# Reading a minibinder interface through its substitutions

The target was an ABM domain-containing protein from leotiomyceta, possibly one domain of a longer chain. The binder was a helical miniprotein of 76 residues.

Target sequence: MLTTHPDTDMRAKPDQESISKLSAKLQEASAVYSKDKETLSWHVMQSVHDPQDFCIVERYLNEGSQTYHLNNPYWKTFDPYVIPLLEKEMDLRRFEELEEKKE

Starting binder: GYSEEEEDEYLDMVSEISKLAKMYIYGGNKNAKKIRELGFSKYVKRIRAAYEKGDLEEARRIYEEAIREIKEVAAQ

Computed backbone of the complex, before any changes:
């Protein structure tokens, strides 16, 4: 089973309002998106070293499973809300999970 | 100010541009770096600027231009 693993890095503008709004919106999004069909997890994290830096780690059953996430109506408000809070463009990467070898 | 319908239209334009860009980027498009700039910076900033100065018609024109350019770059 190949698990697809999008990774999104976001950097909030340096003011506390932007940081707090981004944090809250990501937590709301995690609660909504984690329930999407074939979504294994939708985790959000903030850097322990720099409060402006956030990371989203998404796990889907397979490559096509992300389609359910992208069609969630919550999507309509997520990017328009988040993009103005960012200091620079979000960075989007995609990985496949490597299996841990069991003995 | 803007009506709820006009604000919804603005949100739709931004979200559709970013969704299109994300689809190409996640799909591994060879021009992903350019598409990221177009969909998350250039056009979002231009649409927001037009919207904030009260010119929704200009925002609509920029939206159509954005969709066209992102698709053209993705096809290169």

The starting design met the target through two helices. On binder helix 1, L11, V14 and S15 rested against target P80, while D12, S18 and K19 reached target K76, D79 and N71, respectively. Binder K22 lay against target W75 and L92 and formed a salt bridge with D79. Binder I25 and Y26 also met target L92, a strand residue. From helix 2, binder R36 paired with target D91, F40 covered target E89, M90 and L92, and V44 and R48 touched target I83 and P84.

All structures and binding effects described here were computed, not measured. Each trial was compared with the template, meaning the best design up to that point.

## Trial 1: V14->I and K22->W

These two helix 1 substitutions greatly reduced predicted binding, and the template stayed as it was. Binder V14 had touched target P80, and binder K22 had combined nonpolar contacts with a salt bridge to target D79. The variant could not be placed reliably on the target. Tryptophan removes the charge and adds a rigid ring, a plausible source of trouble, but the extra bulk of isoleucine may also have mattered.

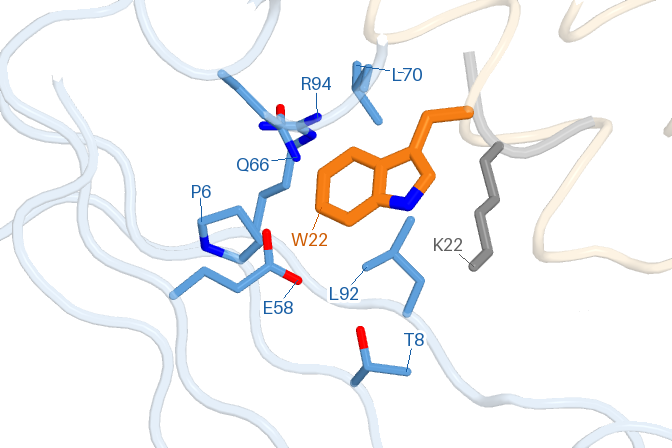
Binder K22->W is shown near target Q66, L70 and L92, with the old side chain gray, the new one orange and target residues blue. Throughout, dashed lines are the polar contacts of just the one model drawn; the text follows the consensus of the predictions, so the two can differ.

## Trial 2: Y2->N and E69->K

With Y2->N in the binder's opening loop and E69->K in helix 3, predicted binding was essentially unchanged. Neither position held a consistent contact with the target, before or after. Some contacts shifted elsewhere, including a new hydrogen bond from binder Y26 to target T8, without net benefit. The pair was not kept.

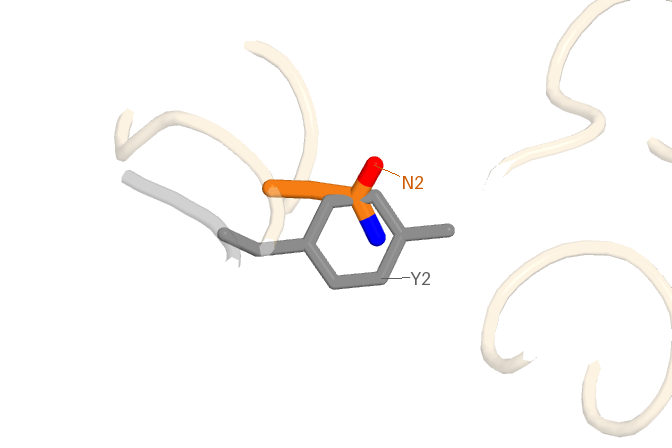
Binder Y2->N is shown, with no target residue near enough to draw.

## Trial 3: L11->V, V14->T and K19->L

This helix 1 variant ranked lower and was set aside. Binder L11 and V14 had lain against target P80, while binder K19 had hydrogen-bonded to target N71 and leaned on W75. No dependable binding arrangement emerged for the variant. Valine shortens the reach, threonine puts a hydroxyl at a nonpolar contact, and leucine has no side-chain hydrogen-bond donor. Any of these could have contributed.

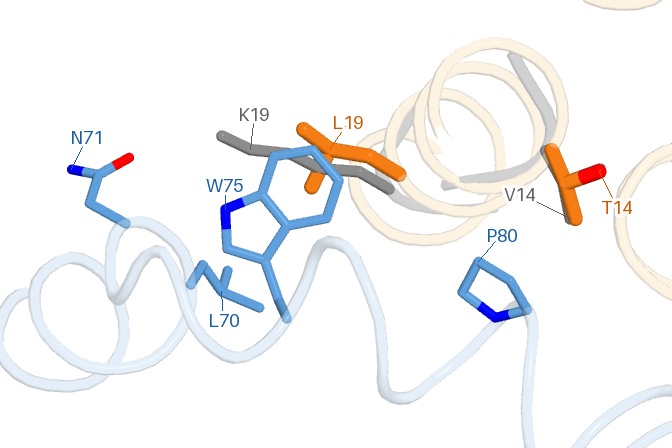
Binder K19->L and V14->T are shown with target L70, N71, W75 and P80.

## Trial 4: K22->E

Predicted binding fell sharply when helix 1 carried K22->E alone, so the lysine stayed. Its hydrocarbon stem had contacted target W75 and L92, and its positive tip had paired with target D79. The glutamate variant had no trustworthy modelled position. A shorter, negative side chain would probably lose some of that packing and be repelled by the aspartate.

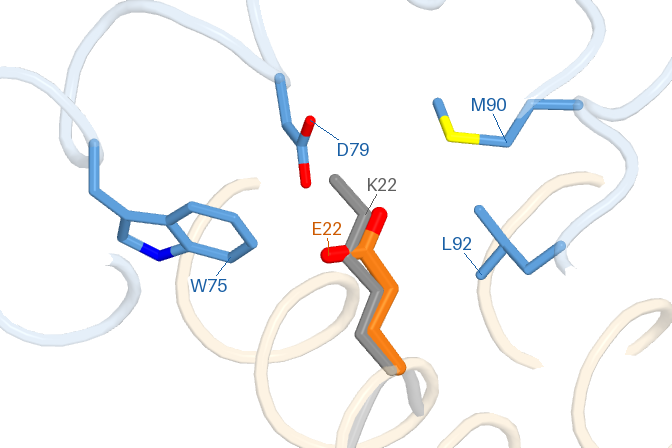
Binder K22->E, laid onto the earlier design's pose, is shown with target W75, D79, M90 and L92.

## Trial 5: K19->Q, I25->Y and R36->K

Combining K19->Q and I25->Y in helix 1 with R36->K in helix 2 improved predicted binding, and this design became the template.

Binder Q19 kept the contact with target W75 but hydrogen-bonded to the backbone of target L70 in place of N71. The larger ring of binder Y25 reached target R94 as well as L92. Binder K36 retained the salt bridge to target D91, gave up E89, and both touched L92 and hydrogen-bonded to its backbone.

The whole binder also shifted. Its L11 gained target P84, its V14 moved from target P80 to I83, and its D12 and S15 left target K76. The backbone hydrogen bonds and wider strand coverage may explain the gain, but no single substitution can be credited.

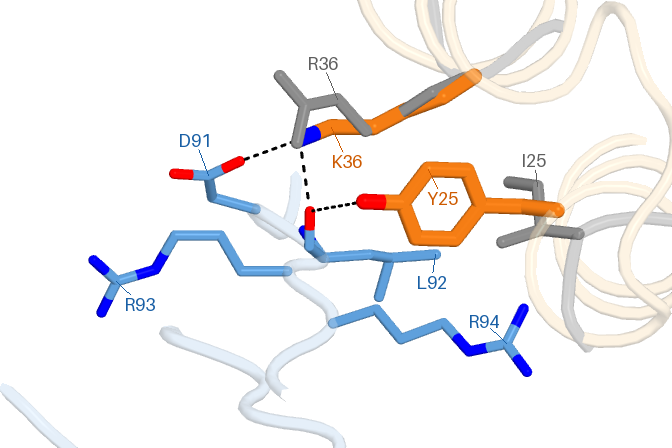
Binder R36->K and I25->Y are shown with target D91, L92, R93 and R94, with the old binder laid onto the new pose.

## Trial 6: S15->N

The helix 1 substitution S15->N ranked far lower and was discarded. Binder S15 had sat against target P80, and with asparagine the binder's placement became uncertain. Serine fits where two helices approach closely, so the larger amide may simply have lacked room.

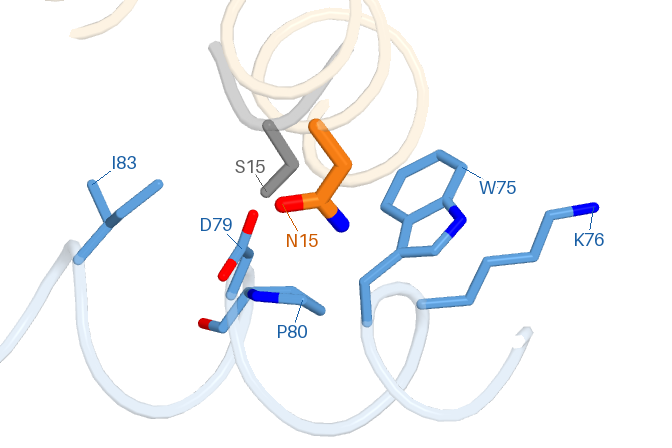
Binder S15->N is shown with target W75, K76, D79, P80 and I83.

## Trial 7: L11->M, V14->A and M23->W

Together, these helix 1 substitutions reduced predicted binding, and none was carried forward. Binder M11 preserved the leucine's contacts with target P80 and P84, but binder A14 only grazed target I83, which valine had met fully. Binder W23 spread over target T67, L70 and N71, where methionine had made little contact, and binder E16 gained target W75.

Added contact therefore did not guarantee a higher rank. Weaker packing at target I83 is one possible cause, though it was not isolated.

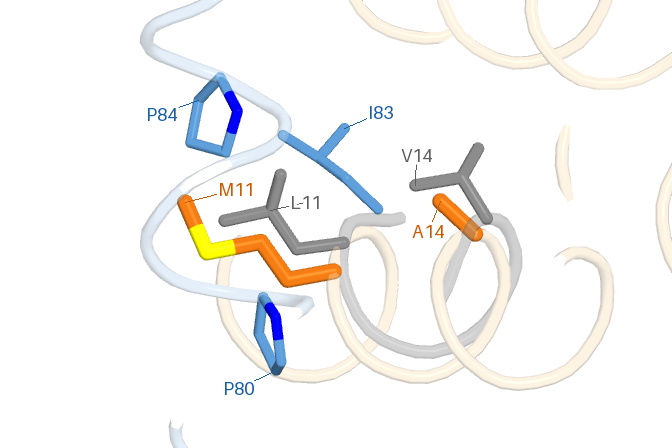
Binder L11->M and V14->A are shown with target P80, I83 and P84.

## Trial 8: K45->H

K45->H, in helix 2, left predicted binding about the same, and the template was retained. Binder K45 had touched target E89, whereas the shorter histidine found no regular partner. That contact apparently contributed little.

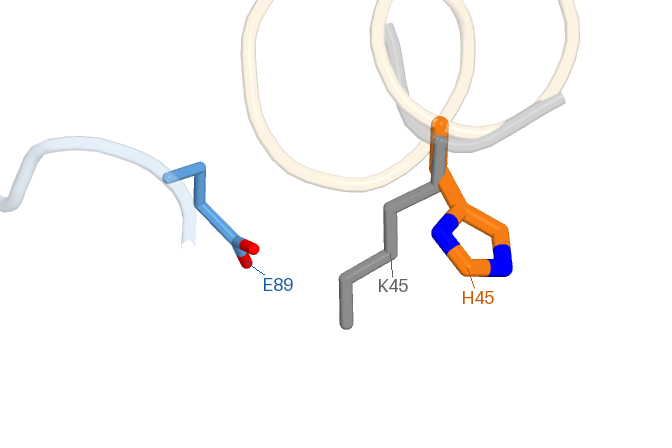
Binder K45->H is shown with target E89.

## Trial 9: E16->W

A large drop in predicted binding followed E16->W in helix 1, and the substitution was rejected. Binder E16 had only brushed target W75, and the variant yielded no reliable complex. So faint a contact does not explain the loss, although a bulky indole may have crowded the target's own tryptophan.

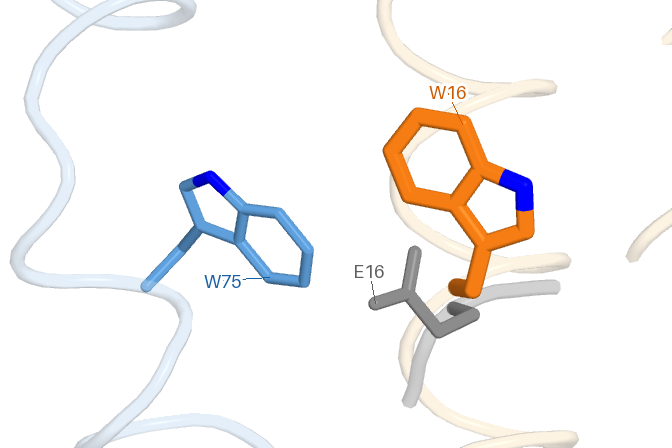
Binder E16->W is shown with target W75.

## Trial 10: D12->E

The design with D12->E in helix 1 ranked level with the template and did not replace it. Binder D12 had been marginally in contact with target P80, and glutamate made no persistent contact. With the charge conserved and the earlier salt bridge to target K76 already gone, little seems to have been at stake.

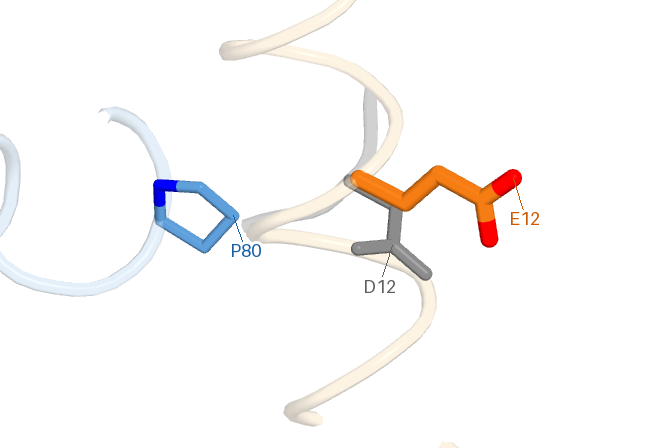
Binder D12->E is shown with target P80.

## Trial 11: M23->I and F40->Y

Pairing M23->I in helix 1 with F40->Y in helix 2 greatly improved predicted binding, and both entered the template. Binder M23 had skimmed target L70 and N71, while I23 skimmed only L70. Binder Y40 covered target M90 and L92, just as phenylalanine had. Elsewhere, binder E16 settled against target W75 and binder Y26 lost target L70.

These modest changes do not account for so large a gain. Tyrosine's hydroxyl might suit a partly exposed site, or isoleucine might seat the helix differently, but the two were not tested separately.

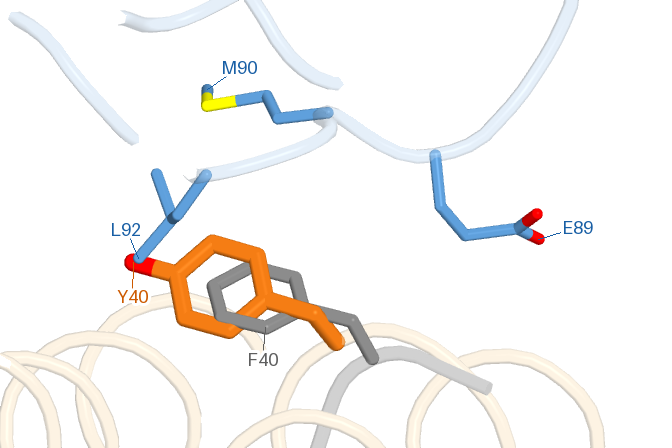
Binder F40->Y is shown with target E89, M90 and L92.

## Trial 12: K22->I

With K22->I in helix 1, the design ranked far lower, and lysine was retained. In this template, binder K22 lay against target L70 and L92, without its original salt bridge. Isoleucine might seem suited to two leucines, yet the variant could not be docked with any certainty. Nonpolar character alone was apparently insufficient, suggesting a role for lysine's reach, flexibility or charge.

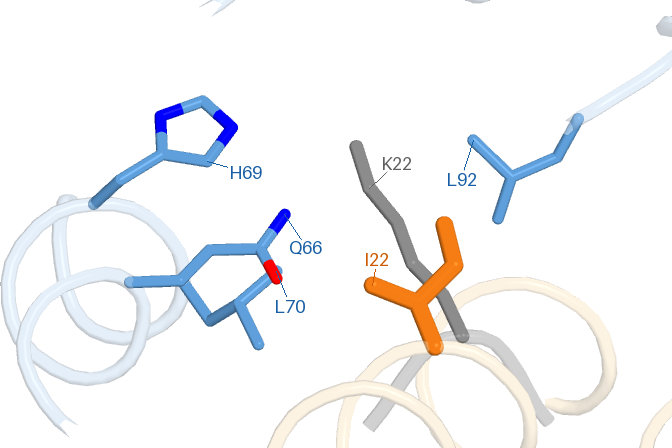
Binder K22->I is shown with target Q66, H69, L70 and L92.

## Trial 13: S18->N

Predicted binding improved with S18->N in helix 1, which joined the template. Binder S18 no longer had a consistent partner in this pose, whereas asparagine reached just far enough to graze target D79 and I83. It may have filled a small gap, although such light contacts are only a partial explanation. The same exchange had been costly at binder position 15, where serine already touched the target.

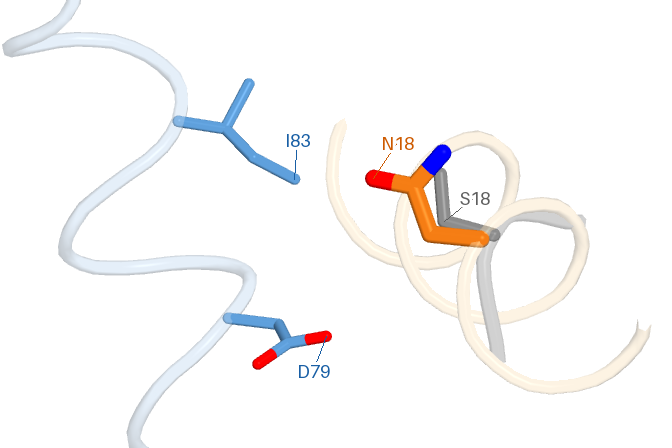
Binder S18->N is shown with target D79 and I83.

## Trial 14: K22->D

K22->D in helix 1 severely reduced predicted binding and was not adopted. Binder K22 had contacted target L70 and L92, and the aspartate variant had no well-defined placement. Aspartate is short and negative, probably a poor match for two leucines with target E58 nearby. Every replacement tried here lacked both lysine's long, slender stem and its positive tip, so either feature could be important.

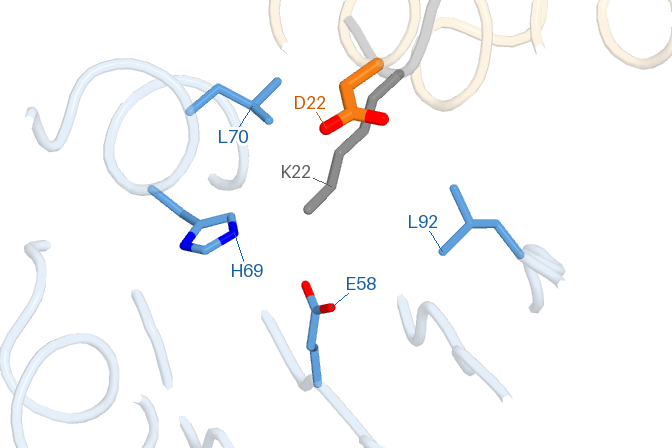
Binder K22->D is shown with target E58, H69, L70 and L92.

## Trial 15: Q19->M and Y26->L

This helix 1 pair ranked far below the template, which was kept. Binder M19 still touched target W75 but lost glutamine's hydrogen bond to the backbone of target L70. Binder L26 still met target P6, Q66, L92 and R94 but lost tyrosine's hydrogen bond to the backbone of target R93. Neighboring binder Y25 also lost its bond to the backbone of target L92.

Packing partners survived while hydrogen bonds disappeared, which suggests that the polar groups mattered. The loss cannot be divided between the two substitutions.

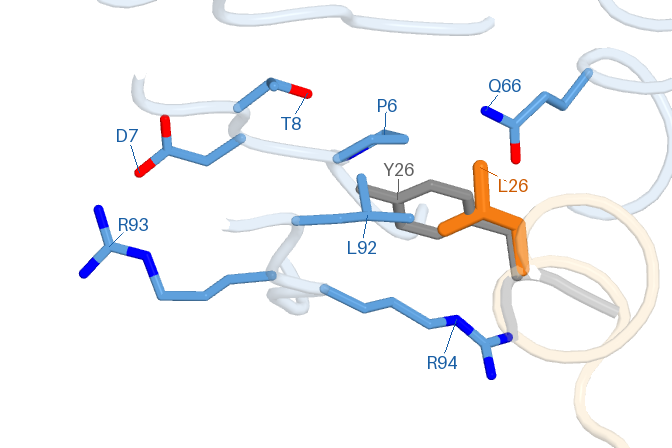
Binder Y26->L is shown with target P6, Q66, L92, R93 and R94.

## Trial 16: Y25->D

Predicted binding was much reduced by Y25->D in helix 1, so tyrosine remained. Binder Y25 had lain along target L92, R93 and R94 and hydrogen-bonded to the L92 backbone. Aspartate engaged only target R94, through packing, a salt bridge and a backbone hydrogen bond.

Binder Y26 gained contacts with target E58, Q66 and L70 but lost its bond to the R93 backbone, and binder K36 lost its salt bridge to target D91. One new charge pair apparently could not replace a ring spanning the strand and the interactions around it.

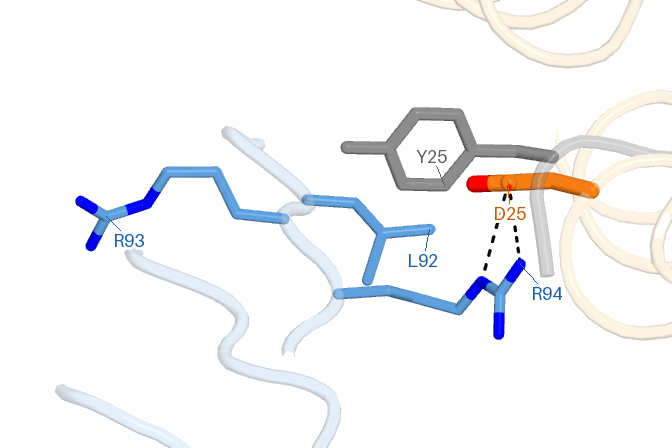
Binder Y25->D is shown with target L92, R93 and R94.

## Trial 17: K45->R

The helix 2 substitution K45->R made no appreciable difference to predicted binding and was not kept. Arginine formed a salt bridge with target E89, which lysine had merely touched. Histidine had also been neutral here, so this position seems tolerant, perhaps because exposed charges interact about as well with water as with each other.

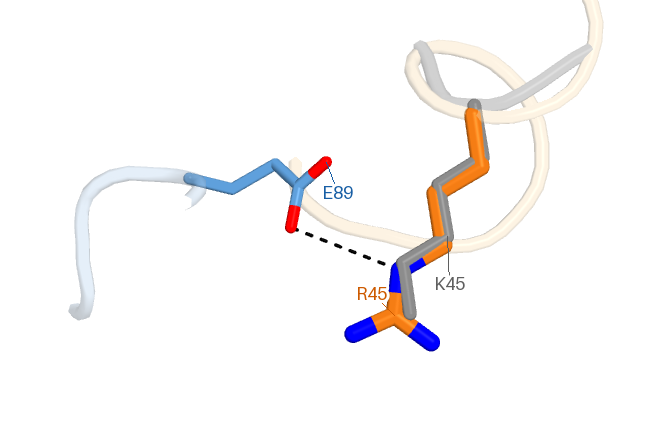
Binder K45->R is shown with target E89.

## The resulting design

The best design came from trial 13 and carried S18->N, K19->Q, M23->I, I25->Y, R36->K and F40->Y. It ranked far higher than the starting design, and its interface was predicted with confidence.

Final binder: GYSEEEEDEYLDMVSEINQLAKIYYYGGNKNAKKIKELGYSKYVKRIRAAYEKGDLEEARRIYEEAIREIKEVAAQ

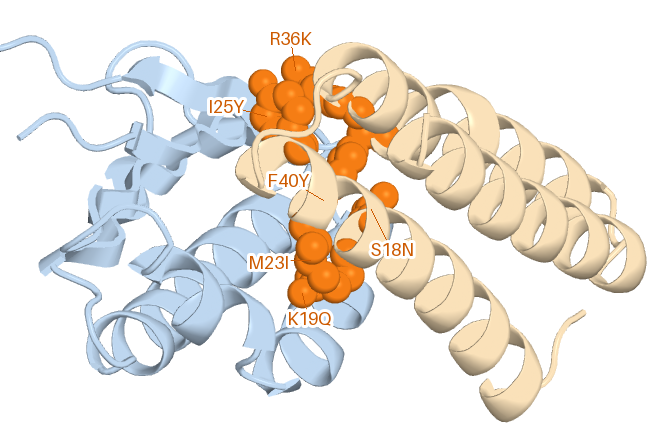
The final complex is shown with the target pale blue, the binder pale orange and side chains that differ from the start as orange spheres.

## What this target wants from a binder

The predictions favor a binder that surrounds target L92 and hydrogen-bonds to the nearby backbone. Binder Y25 and Y26 supplied both broad rings and those bonds, K36 joined target D91 and L92, and Y40 covered target M90 and L92. Of these, only Y25 was tested alone. At binder position 22, between target L70 and L92, lysine was favored over every alternative tried.

Along the target's helices, the favored designs had nonpolar binder L11 and V14 against target P80, I83 and P84, and a small serine at binder position 15. They also had asparagine at binder position 18, near target D79, and glutamine at 19, bonding to the target L70 backbone. Binder I23 accompanied Y40 in a large predicted gain, though its own role is unknown.

The predictions argue against replacing binder K22, adding bulk at binder positions 15 or 16, trading Y25 for a short acid, or removing the polar groups at 19 and 26 together. The changes tried at binder positions 2, 12, 45 and 69 offered little, even when one added a salt bridge.